The target is a SmpA / OmlA family protein from Bacteroidota.

Target sequence (residues written without a prefix): MIKNIKYLYLFILVCGCAPKTEIAKYGQHYQKFNDYKSLAEAVKLMPTDISTSEVKKILGDPIDNGFDYRYLVDSTGVNNCPVGAVFNIDQKGKITNRWIDEICE

Starting antibody Fv (heavy chain H: and light chain L:, each numbered sequentially): VH: EVQLVESGGGLVQPGRSLTLSCGASGFDVVLQSMHWVRQAPGKGLEWVSGIEPGSSVIGYADSVKGRFIISRDNAKNSLYLHMRSLTAEDTALYYCAKVRHRGGGGDSGADYWGQGTLVTVSS VL: QSVLTQPPSVSAAPGQKVAISCSGSTSNIGAGDVSWYQQFPGTAPKLLLYDDSKRLSGIPDRFSGSKSGTSATLGITGLQTGDEAVYFCSTWDDSLDRFLFGGGTKLTVL

The two are predicted to dock like this:
């Protein structure tokens, strides 16, 4: 039962609308600049059960290896490997893990 | 630019508790797998515990199971080892280590280590 | 009494070569990827090799790794006095559900 605008704002905040707005902002900045900070902040704000389609909506088109999605930044690591976010994908198409590091084969 | 700094070690009596901290810079702890590894004086390395990017605990060495708890804090960018019921066998230099990830999944060893924090358990 | 067995020590002259063995089982070396670490006195371990044989950037190619069955080997050629250290192997064990380190091998260059 919502009697006034104050209780409506509390209900919206409990539903987590602000984190989705923040994720989209960082994701759009990453898509434009390929910067580490925006990528890292977007990934940290993602829910643990995020889908591959939701990740693509936030970060754009990945490097799609089937078994993972990769999103690179503009720099290389100390071992001259690409740096970026990796989303591991199981045989059912579910994201099982996500990490950001130098990606060395 | 990656740095790991352990703290919280010291001299404690058997049966007491202690919490070790590992402050990280140059990367986000919540986005990496992290280990605690210890080395008793004059001895080899012993893996103590690890934690995955999704906050799942990898496990614990049998010698510390039920007594030690690994955790981390995103806001402080820090890894913790909560140690209870300490014994003389827990005397060691405790390292935190960042785990290296490789393409295609899996972990490929620990590429960055702190300098360690010494825990001495003695009456 | 490490699950991963290494010789306690090896030695050779400068310019020579050594091989450091790491023996395990089907549940660890036989199933997992082997890493090798170098540790100088009073310092933290340093990762040299990962994924059985791959060198980190900046590690000279005179350090090499191989694996056969349940045994792994670190090879070091062109030994230098600066190579004196303790060397550890490491891998995951599927049966014990934990990471293992070998007991360490002290290399002396004399």
């Amino acid at each position: 039962m919502i009697k006034n605008i104050k209780y409506l704002y509390l209900f919206i905040l409990v539903c987590g609308c602000a984190p989705k707005t923040e994720i989209a902002k960082y994701g759009q900045h990453y898509q434009k600049f390929n910067d580490y900070k925006s990528l890292a902040e977007a990934v940290k704000l993602m829910p643990t059960d995020i889908s591959t389609s939701e990740v693509k909506k936030i970060l754009g088109d990945p490097i799609d290896n089937g078994f993972d999605y990769r999103y690179l930044v503009d720099s290389t690591g100390v071992n001259n490997c690409p740096v970026g976010a990796v989303f591991n994908i199981d045989q059912k198409g579910k994201i099982t893990n996500r990490w950001i590091d130098e990606i060395c084969e | 630019e990656v740095q790991l700094v352990e703290s919280g070690g010291g001299l404690v009596q058997p049966g007491r508790s202690l919490t070790l901290s590992c402050g990280a810079s140059g990367f986000d702890v919540v986005l990496q797998s992290m280990h605690w590894v210890r080395q008793a004086p004059g001895k080899g390395l012993e893996w103590v515990s690890g934690i995955e990017p999704g906050s799942s605990v990898i496990g614990y060495a049998d010698s510390v199971k039920g007594r030690f708890i690994i955790s981390r804090d995103n806001a402080k960018n820090s890894l913790y080892l909560h140690m209870r019921s300490l014994t003389a066998e827990d005397t060691a230099l405790y390292y935190c280590a960042k785990v290296r990830h490789r393409g295609g999944g899996g972990d490929s060893g620990a590429d960055y280590w702190g300098q360690g924090t010494l825990v001495t358990v003695s009456s | 009494q490490s699950v991963l067995t290494q010789p306690p020590s090896v030695s050779a002259a400068p310019g020579q070569k050594v091989a450091i063995s790491c023996s395990g089982s089907t549940s660890n070396i036989g199933a997992g990827d082997v890493s090798w670490y170098q540790q100088f006195p009073g310092t933290a371990p340093k990762l040299l090799l990962y994924d059985d044989s791959k060198r980190l950037s900046g590690i000279p190619d005179r350090f090499s790794g191989s694996k056969s069955g349940t045994s792994a080997t670190l090879g070091i050629t062109g030994l230098q006095t600066g190579d004196e250290a303790v060397y550890f192997c490491s891998t995951w064990d599927d049966s014990l559900d934990r990471f293992l380190f070998g007991g360490g091998t002290k290399l002396t260059v004399l």

Every structure here, and every gain, loss or tie, is estimated by computation rather than measured.

What does the swap H:L31Q do in CDR-H1?

Prediction: It underperforms the starting design in silico. H:L31 nestles against the target's A40, K44 and I100, sharing a backbone hydrogen bond with I100. With glutamine, no reliable binding pose emerges, probably because a polar amide suits this largely greasy patch poorly.

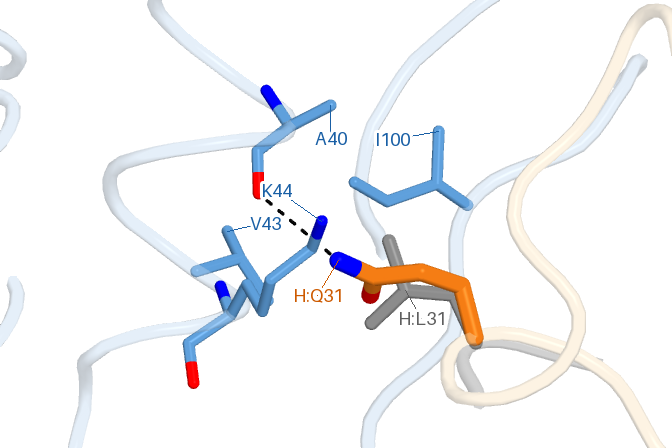
H:L31Q beside A40, V43, K44 and I100, with the old side chain gray, the new one orange and target residues blue. The close-ups each come from a single predicted structure, whose polar contacts are dashed; a bond that most other predictions lack is treated as absent in the text.

How do H:G105E, L:Y50W, L:K54R and L:S57R fare together?

Prediction: The calculation is about indifferent, so the starting design stays. L:W50 rests on C104, and the arginines add hydrogen bonds to the backbones of C104 and V78. H:E105 finds no steady partner, while H:R100 loses C104. Extra contacts need not add up to a gain.

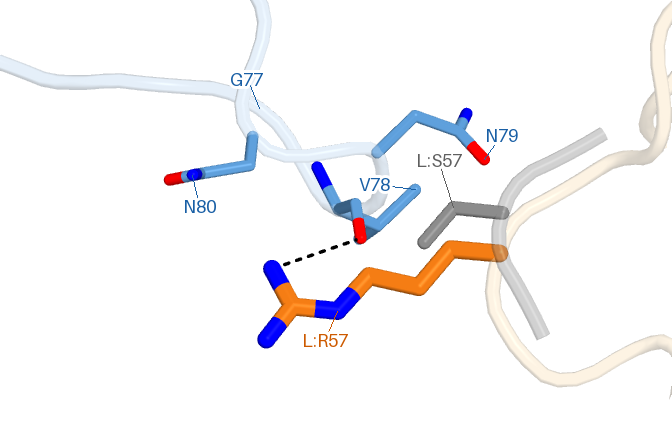
L:S57R near G77, V78, N79 and N80.

What about H:G105T alone?

Prediction: The modelled interaction is essentially unchanged, and the swap is not kept. Glycine only grazes N88 and threonine makes no lasting contact, suggesting that this CDR-H3 position contributes little directly.

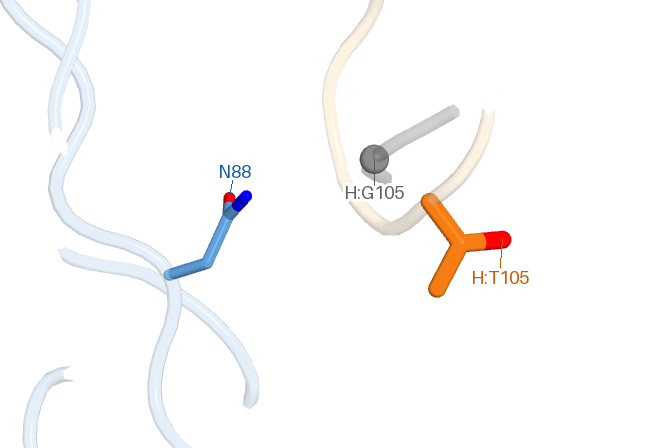
H:G105T near N88.

What follows from H:R100K and H:G103P in CDR-H3?

Prediction: The modelled interaction gets stronger, making this the current lead. H:K100 trades arginine's contact with C104 for a salt bridge to E102. H:P103 lies against R70 and I103, where glycine only brushed the target. Charge pairing or a stiffer loop could each explain the gain.

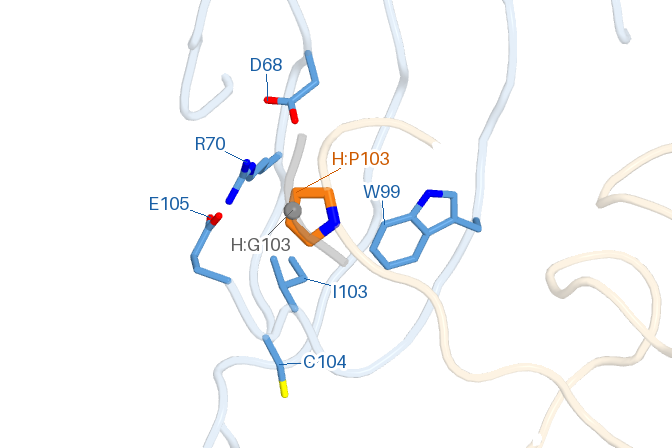
H:G103P with D68, R70, W99, I103, C104 and E105.

How does the current lead respond to H:V30I, H:P53D, L:Y50N and L:L56I?

Prediction: The calculation disfavors the set, and it is dropped. H:I30 still leans on K44, L:I56 still skims N79, and L:N50 loses a faint touch on C104. H:D53 gains contact with N97 and a hydrogen bond to the R98 backbone. These contacts do not explain the decline.

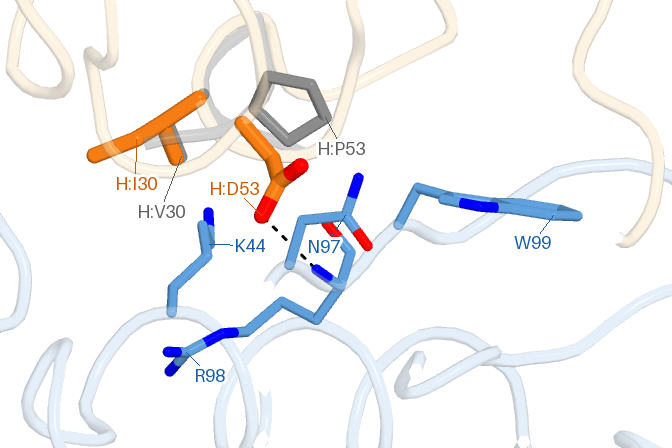
H:P53D and H:V30I with K44, N97, R98 and W99.

What happens with H:E52Q and H:G54V in CDR-H2?

Prediction: The pair outperforms the current lead in silico and replaces it. Neither old residue holds the target steadily. Now H:Q52 brushes N97 and H:V54 sits against T48 and R98, while H:P103 exchanges its R70 contact for a hydrogen bond to N88. Valine's added nonpolar surface may help, though the swaps are not tested separately.

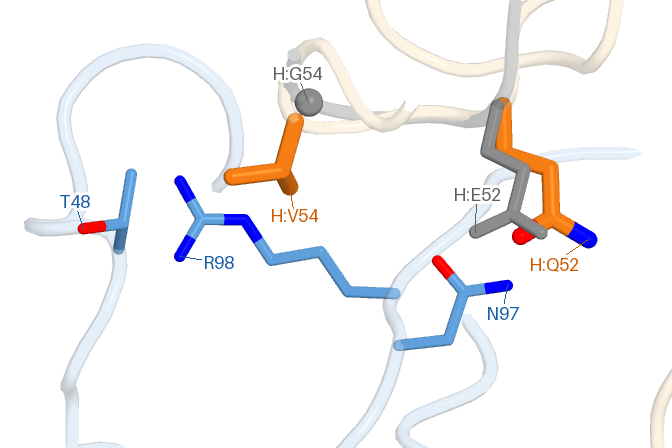
H:G54V and H:E52Q with T48, N97 and R98.

What is the effect of H:Q52S with H:P103W?

Prediction: The modelled interaction gets much weaker, and neither swap is kept. H:S52 loses touch with N97. Tryptophan spreads over R70, I103, C104 and E105, but proline's hydrogen bond to N88 goes, as does the salt bridge from H:K100 to E102. The bulky ring may gain its contacts at its neighbors' expense.

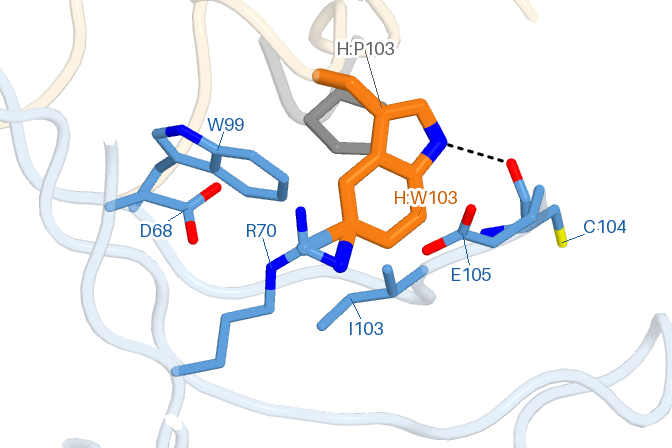
H:P103W with D68, R70, W99, I103, C104 and E105.

How do H:L31F and H:K98R compare with the current lead?

Prediction: They are strongly disfavored by the calculation and discarded. H:L31 fits among A40, V43, K44 and I100, and H:K98 pairs with D101, but the variant cannot be placed with confidence. Although the swaps preserve greasiness and charge, either larger side chain might be a poor fit.

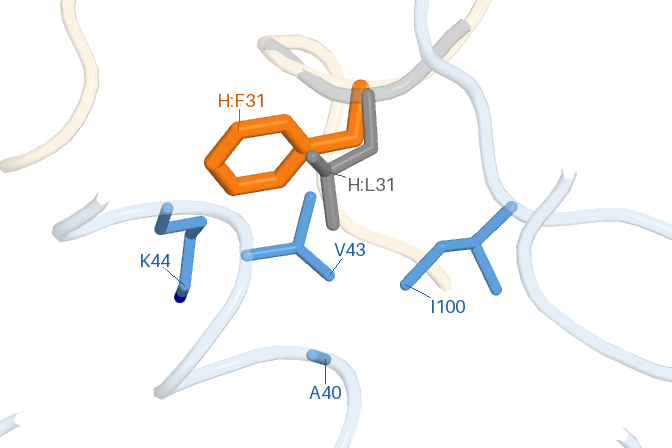
H:L31F with A40, V43, K44 and I100, the variant overlaid on the earlier design's pose.

What comes of H:F27H and H:G105S?

Prediction: This variant underperforms badly in silico and is set aside. H:F27 has no steady target contact and H:G105 only grazes N88, so contacts cannot explain why the pose becomes uncertain. Since H:105 tolerated other residues earlier, one possibility is that H:F27 supports the shape of CDR-H1.

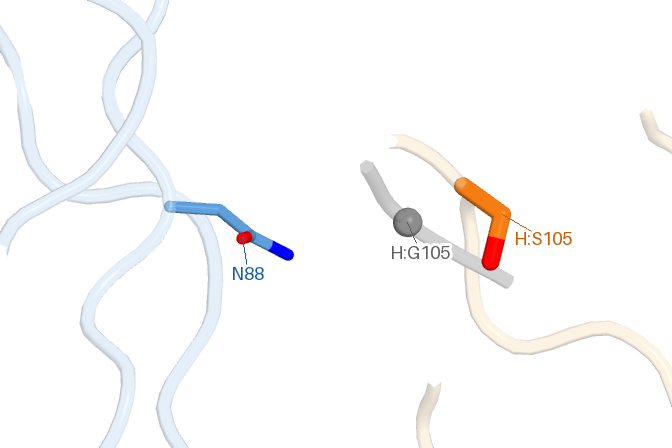
H:G105S near N88.

What do H:Q32S, H:K100R, H:H101F and H:D107P do together?

Prediction: The calculation favors them, and all four enter the current lead. H:S32 gives up glutamine's hydrogen bond to I100 and contact with D101. H:R100 keeps the E102 salt bridge, H:F101 takes over histidine's place on W99, and H:107 still has no steady contact. Elsewhere, H:D28 gains a hydrogen bond to Y36. Phenylalanine may suit the tryptophan better, or proline may steady the loop, but no single swap can be credited.

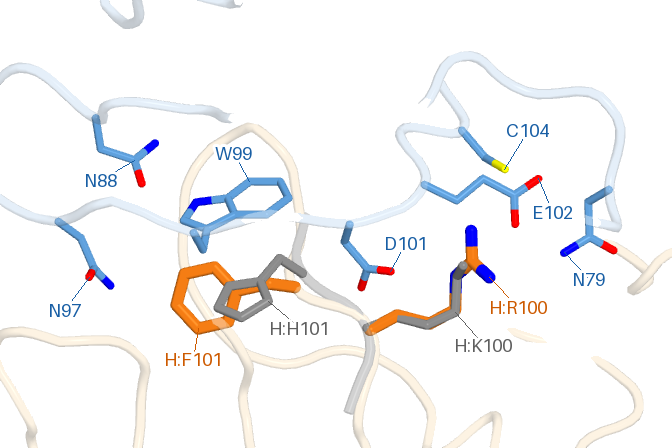
H:K100R and H:H101F with N79, N88, N97, W99, D101, E102 and C104.

What does H:P53G change on its own?

Prediction: The modelled interaction gets stronger, and the swap is carried forward. Proline presses on W99, whereas glycine hardly touches it. Its neighbors gain instead: H:Q52 and H:V54 hydrogen-bond to N97, and H:V54 pairs backbone to backbone with R98. Glycine's small size and flexibility probably let CDR-H2 settle against the target strand.

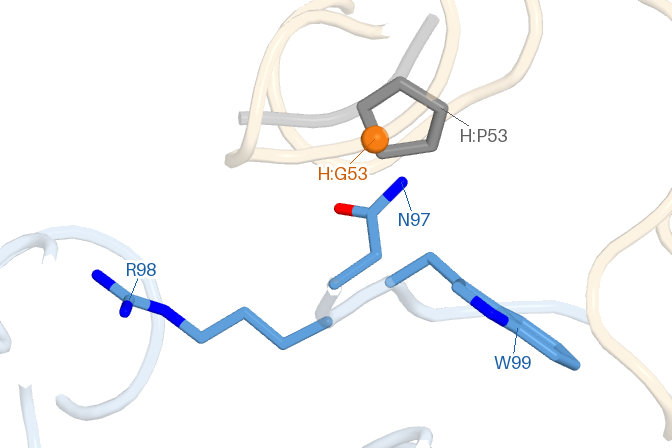
H:P53G with N97, R98 and W99.

How does the combination H:D28K, H:L31Q, H:V54I and H:G104R fare?

Prediction: It falls far below the current lead in silico and is not kept. No dependable pose remains. The swaps replace the aspartate that bonds to Y36 and K44, the leucine on I100, the valine on R98 and a glycine near N88. H:L31Q alone already unsettled the starting design, and H:K28 may also repel K44.

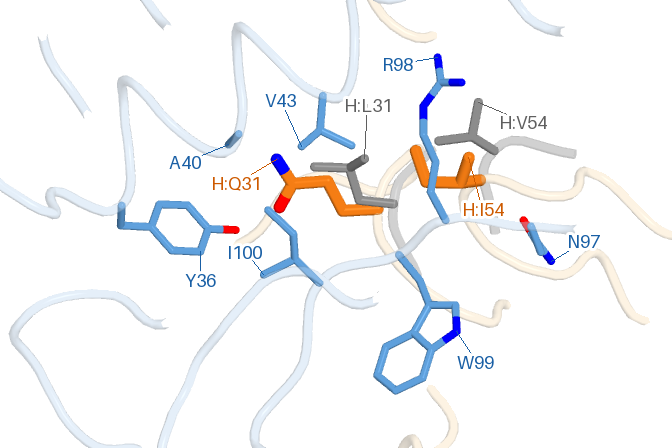
H:L31Q and H:V54I with Y36, A40, V43, N97, R98, W99 and I100, the variant superposed on the earlier design's pose.

What results from H:F101E with L:Y50S?

Prediction: The modelled interaction weakens, so the current lead stands. H:E101 still meets W99 but loses phenylalanine's contact and backbone hydrogen bond with D101. L:S50 loses light touches on N79 and C104. A carboxylate is plausibly unwelcome so near the acidic D101.

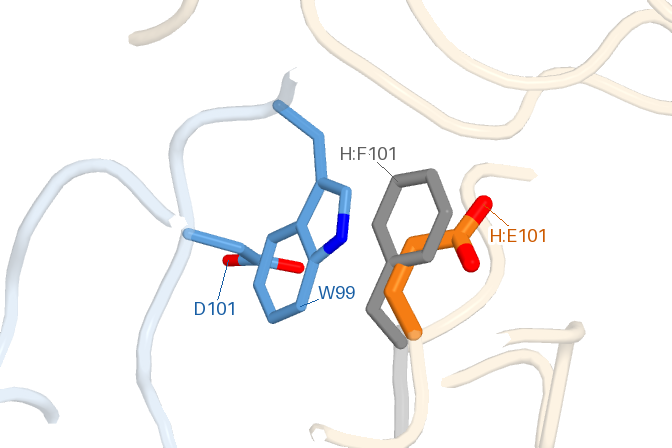
H:F101E with W99 and D101.

Where do H:F27Y, H:G53A, H:R100K and H:F101L leave the design?

Prediction: The calculation disfavors them by a wide margin, and none is adopted. H:Y27 skims Y36 as phenylalanine does. H:A53 presses on W99, and the hydrogen bonds from H:Q52 and H:V54 vanish, hinting that even a methyl group keeps the loop from settling. H:L101 keeps W99 but loses D101. H:K100 misses the E102 salt bridge it formed earlier, so that pairing seems to depend on its surroundings.

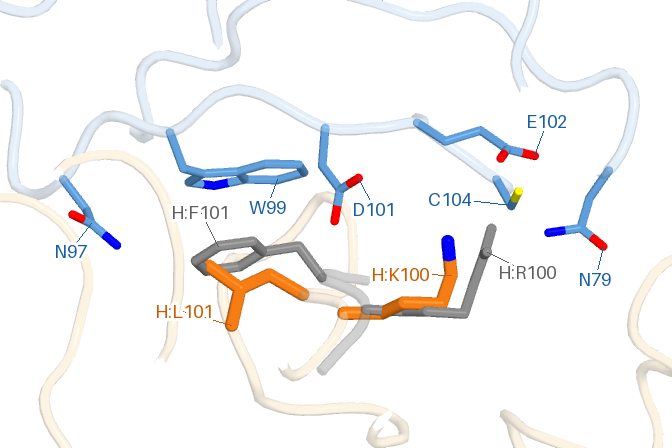
H:R100K and H:F101L with N79, N97, W99, D101, E102 and C104.

What is the outcome of H:D28Q with H:S32K?

Prediction: The pair underperforms in silico and is left out. H:Q28 avoids a like-charge encounter with E41 but forfeits the K44 salt bridge and Y36 hydrogen bond. H:K32 bonds to the I100 backbone and forms a salt bridge with D101, while H:F101 stops resting on D101. The new bonds apparently do not repay the losses.

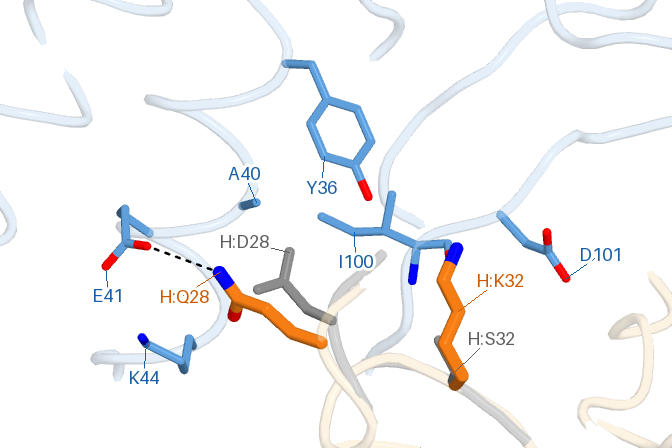
H:D28Q and H:S32K with Y36, A40, E41, K44, I100 and D101.

The best design overall is the lead produced by H:P53G, with a confidently modelled interface and a large predicted improvement over the start. It carries H:Q32S, H:E52Q, H:P53G, H:G54V, H:H101F, H:G103P and H:D107P, with H:100 back at arginine and the light chain unchanged.

Final sequence: VH: EVQLVESGGGLVQPGRSLTLSCGASGFDVVLSSMHWVRQAPGKGLEWVSGIQGVSSVIGYADSVKGRFIISRDNAKNSLYLHMRSLTAEDTALYYCAKVRFRPGGGPSGADYWGQGTLVTVSS VL: QSVLTQPPSVSAAPGQKVAISCSGSTSNIGAGDVSWYQQFPGTAPKLLLYDDSKRLSGIPDRFSGSKSGTSATLGITGLQTGDEAVYFCSTWDDSLDRFLFGGGTKLTVL

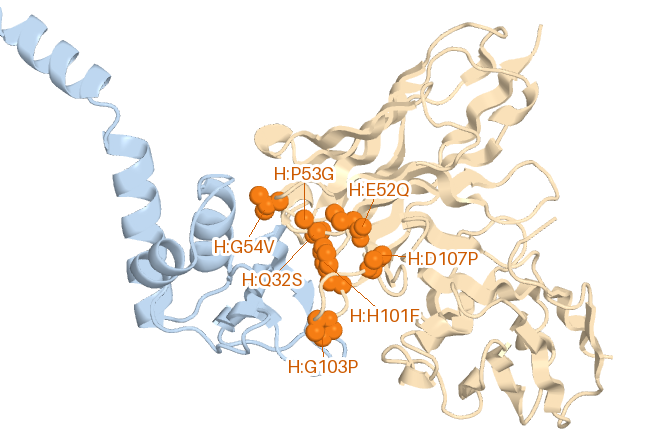
The whole final complex, target pale blue and binder pale orange, with side chains that differ from the start as orange spheres.

Against this target, the predictions favor a binder that follows the strand from N97 to E102 and grips the nearby helix. At the helix, they favor leucine at H:31 among A40, V43, K44 and I100, with aspartate at H:28 for Y36 and K44. Along the strand, they favor glycine at H:53, which appears to let H:Q52, H:V54 and H:S55 hydrogen-bond around N97 and R98. The favored designs also place an aromatic H:F101 on W99 and meet D101 and E102 with the positive H:K98 and H:R100. At the edge, L:K54 and L:S57 bond to the loops around C104 and N79, where larger residues bring no evident predicted gain.

The calculations argue against glutamine at H:31 and, less directly because these swaps come in groups, against bulky rings at H:31 or H:103, a side chain at H:53, an acid at H:101, and replacing H:F27 or H:D28.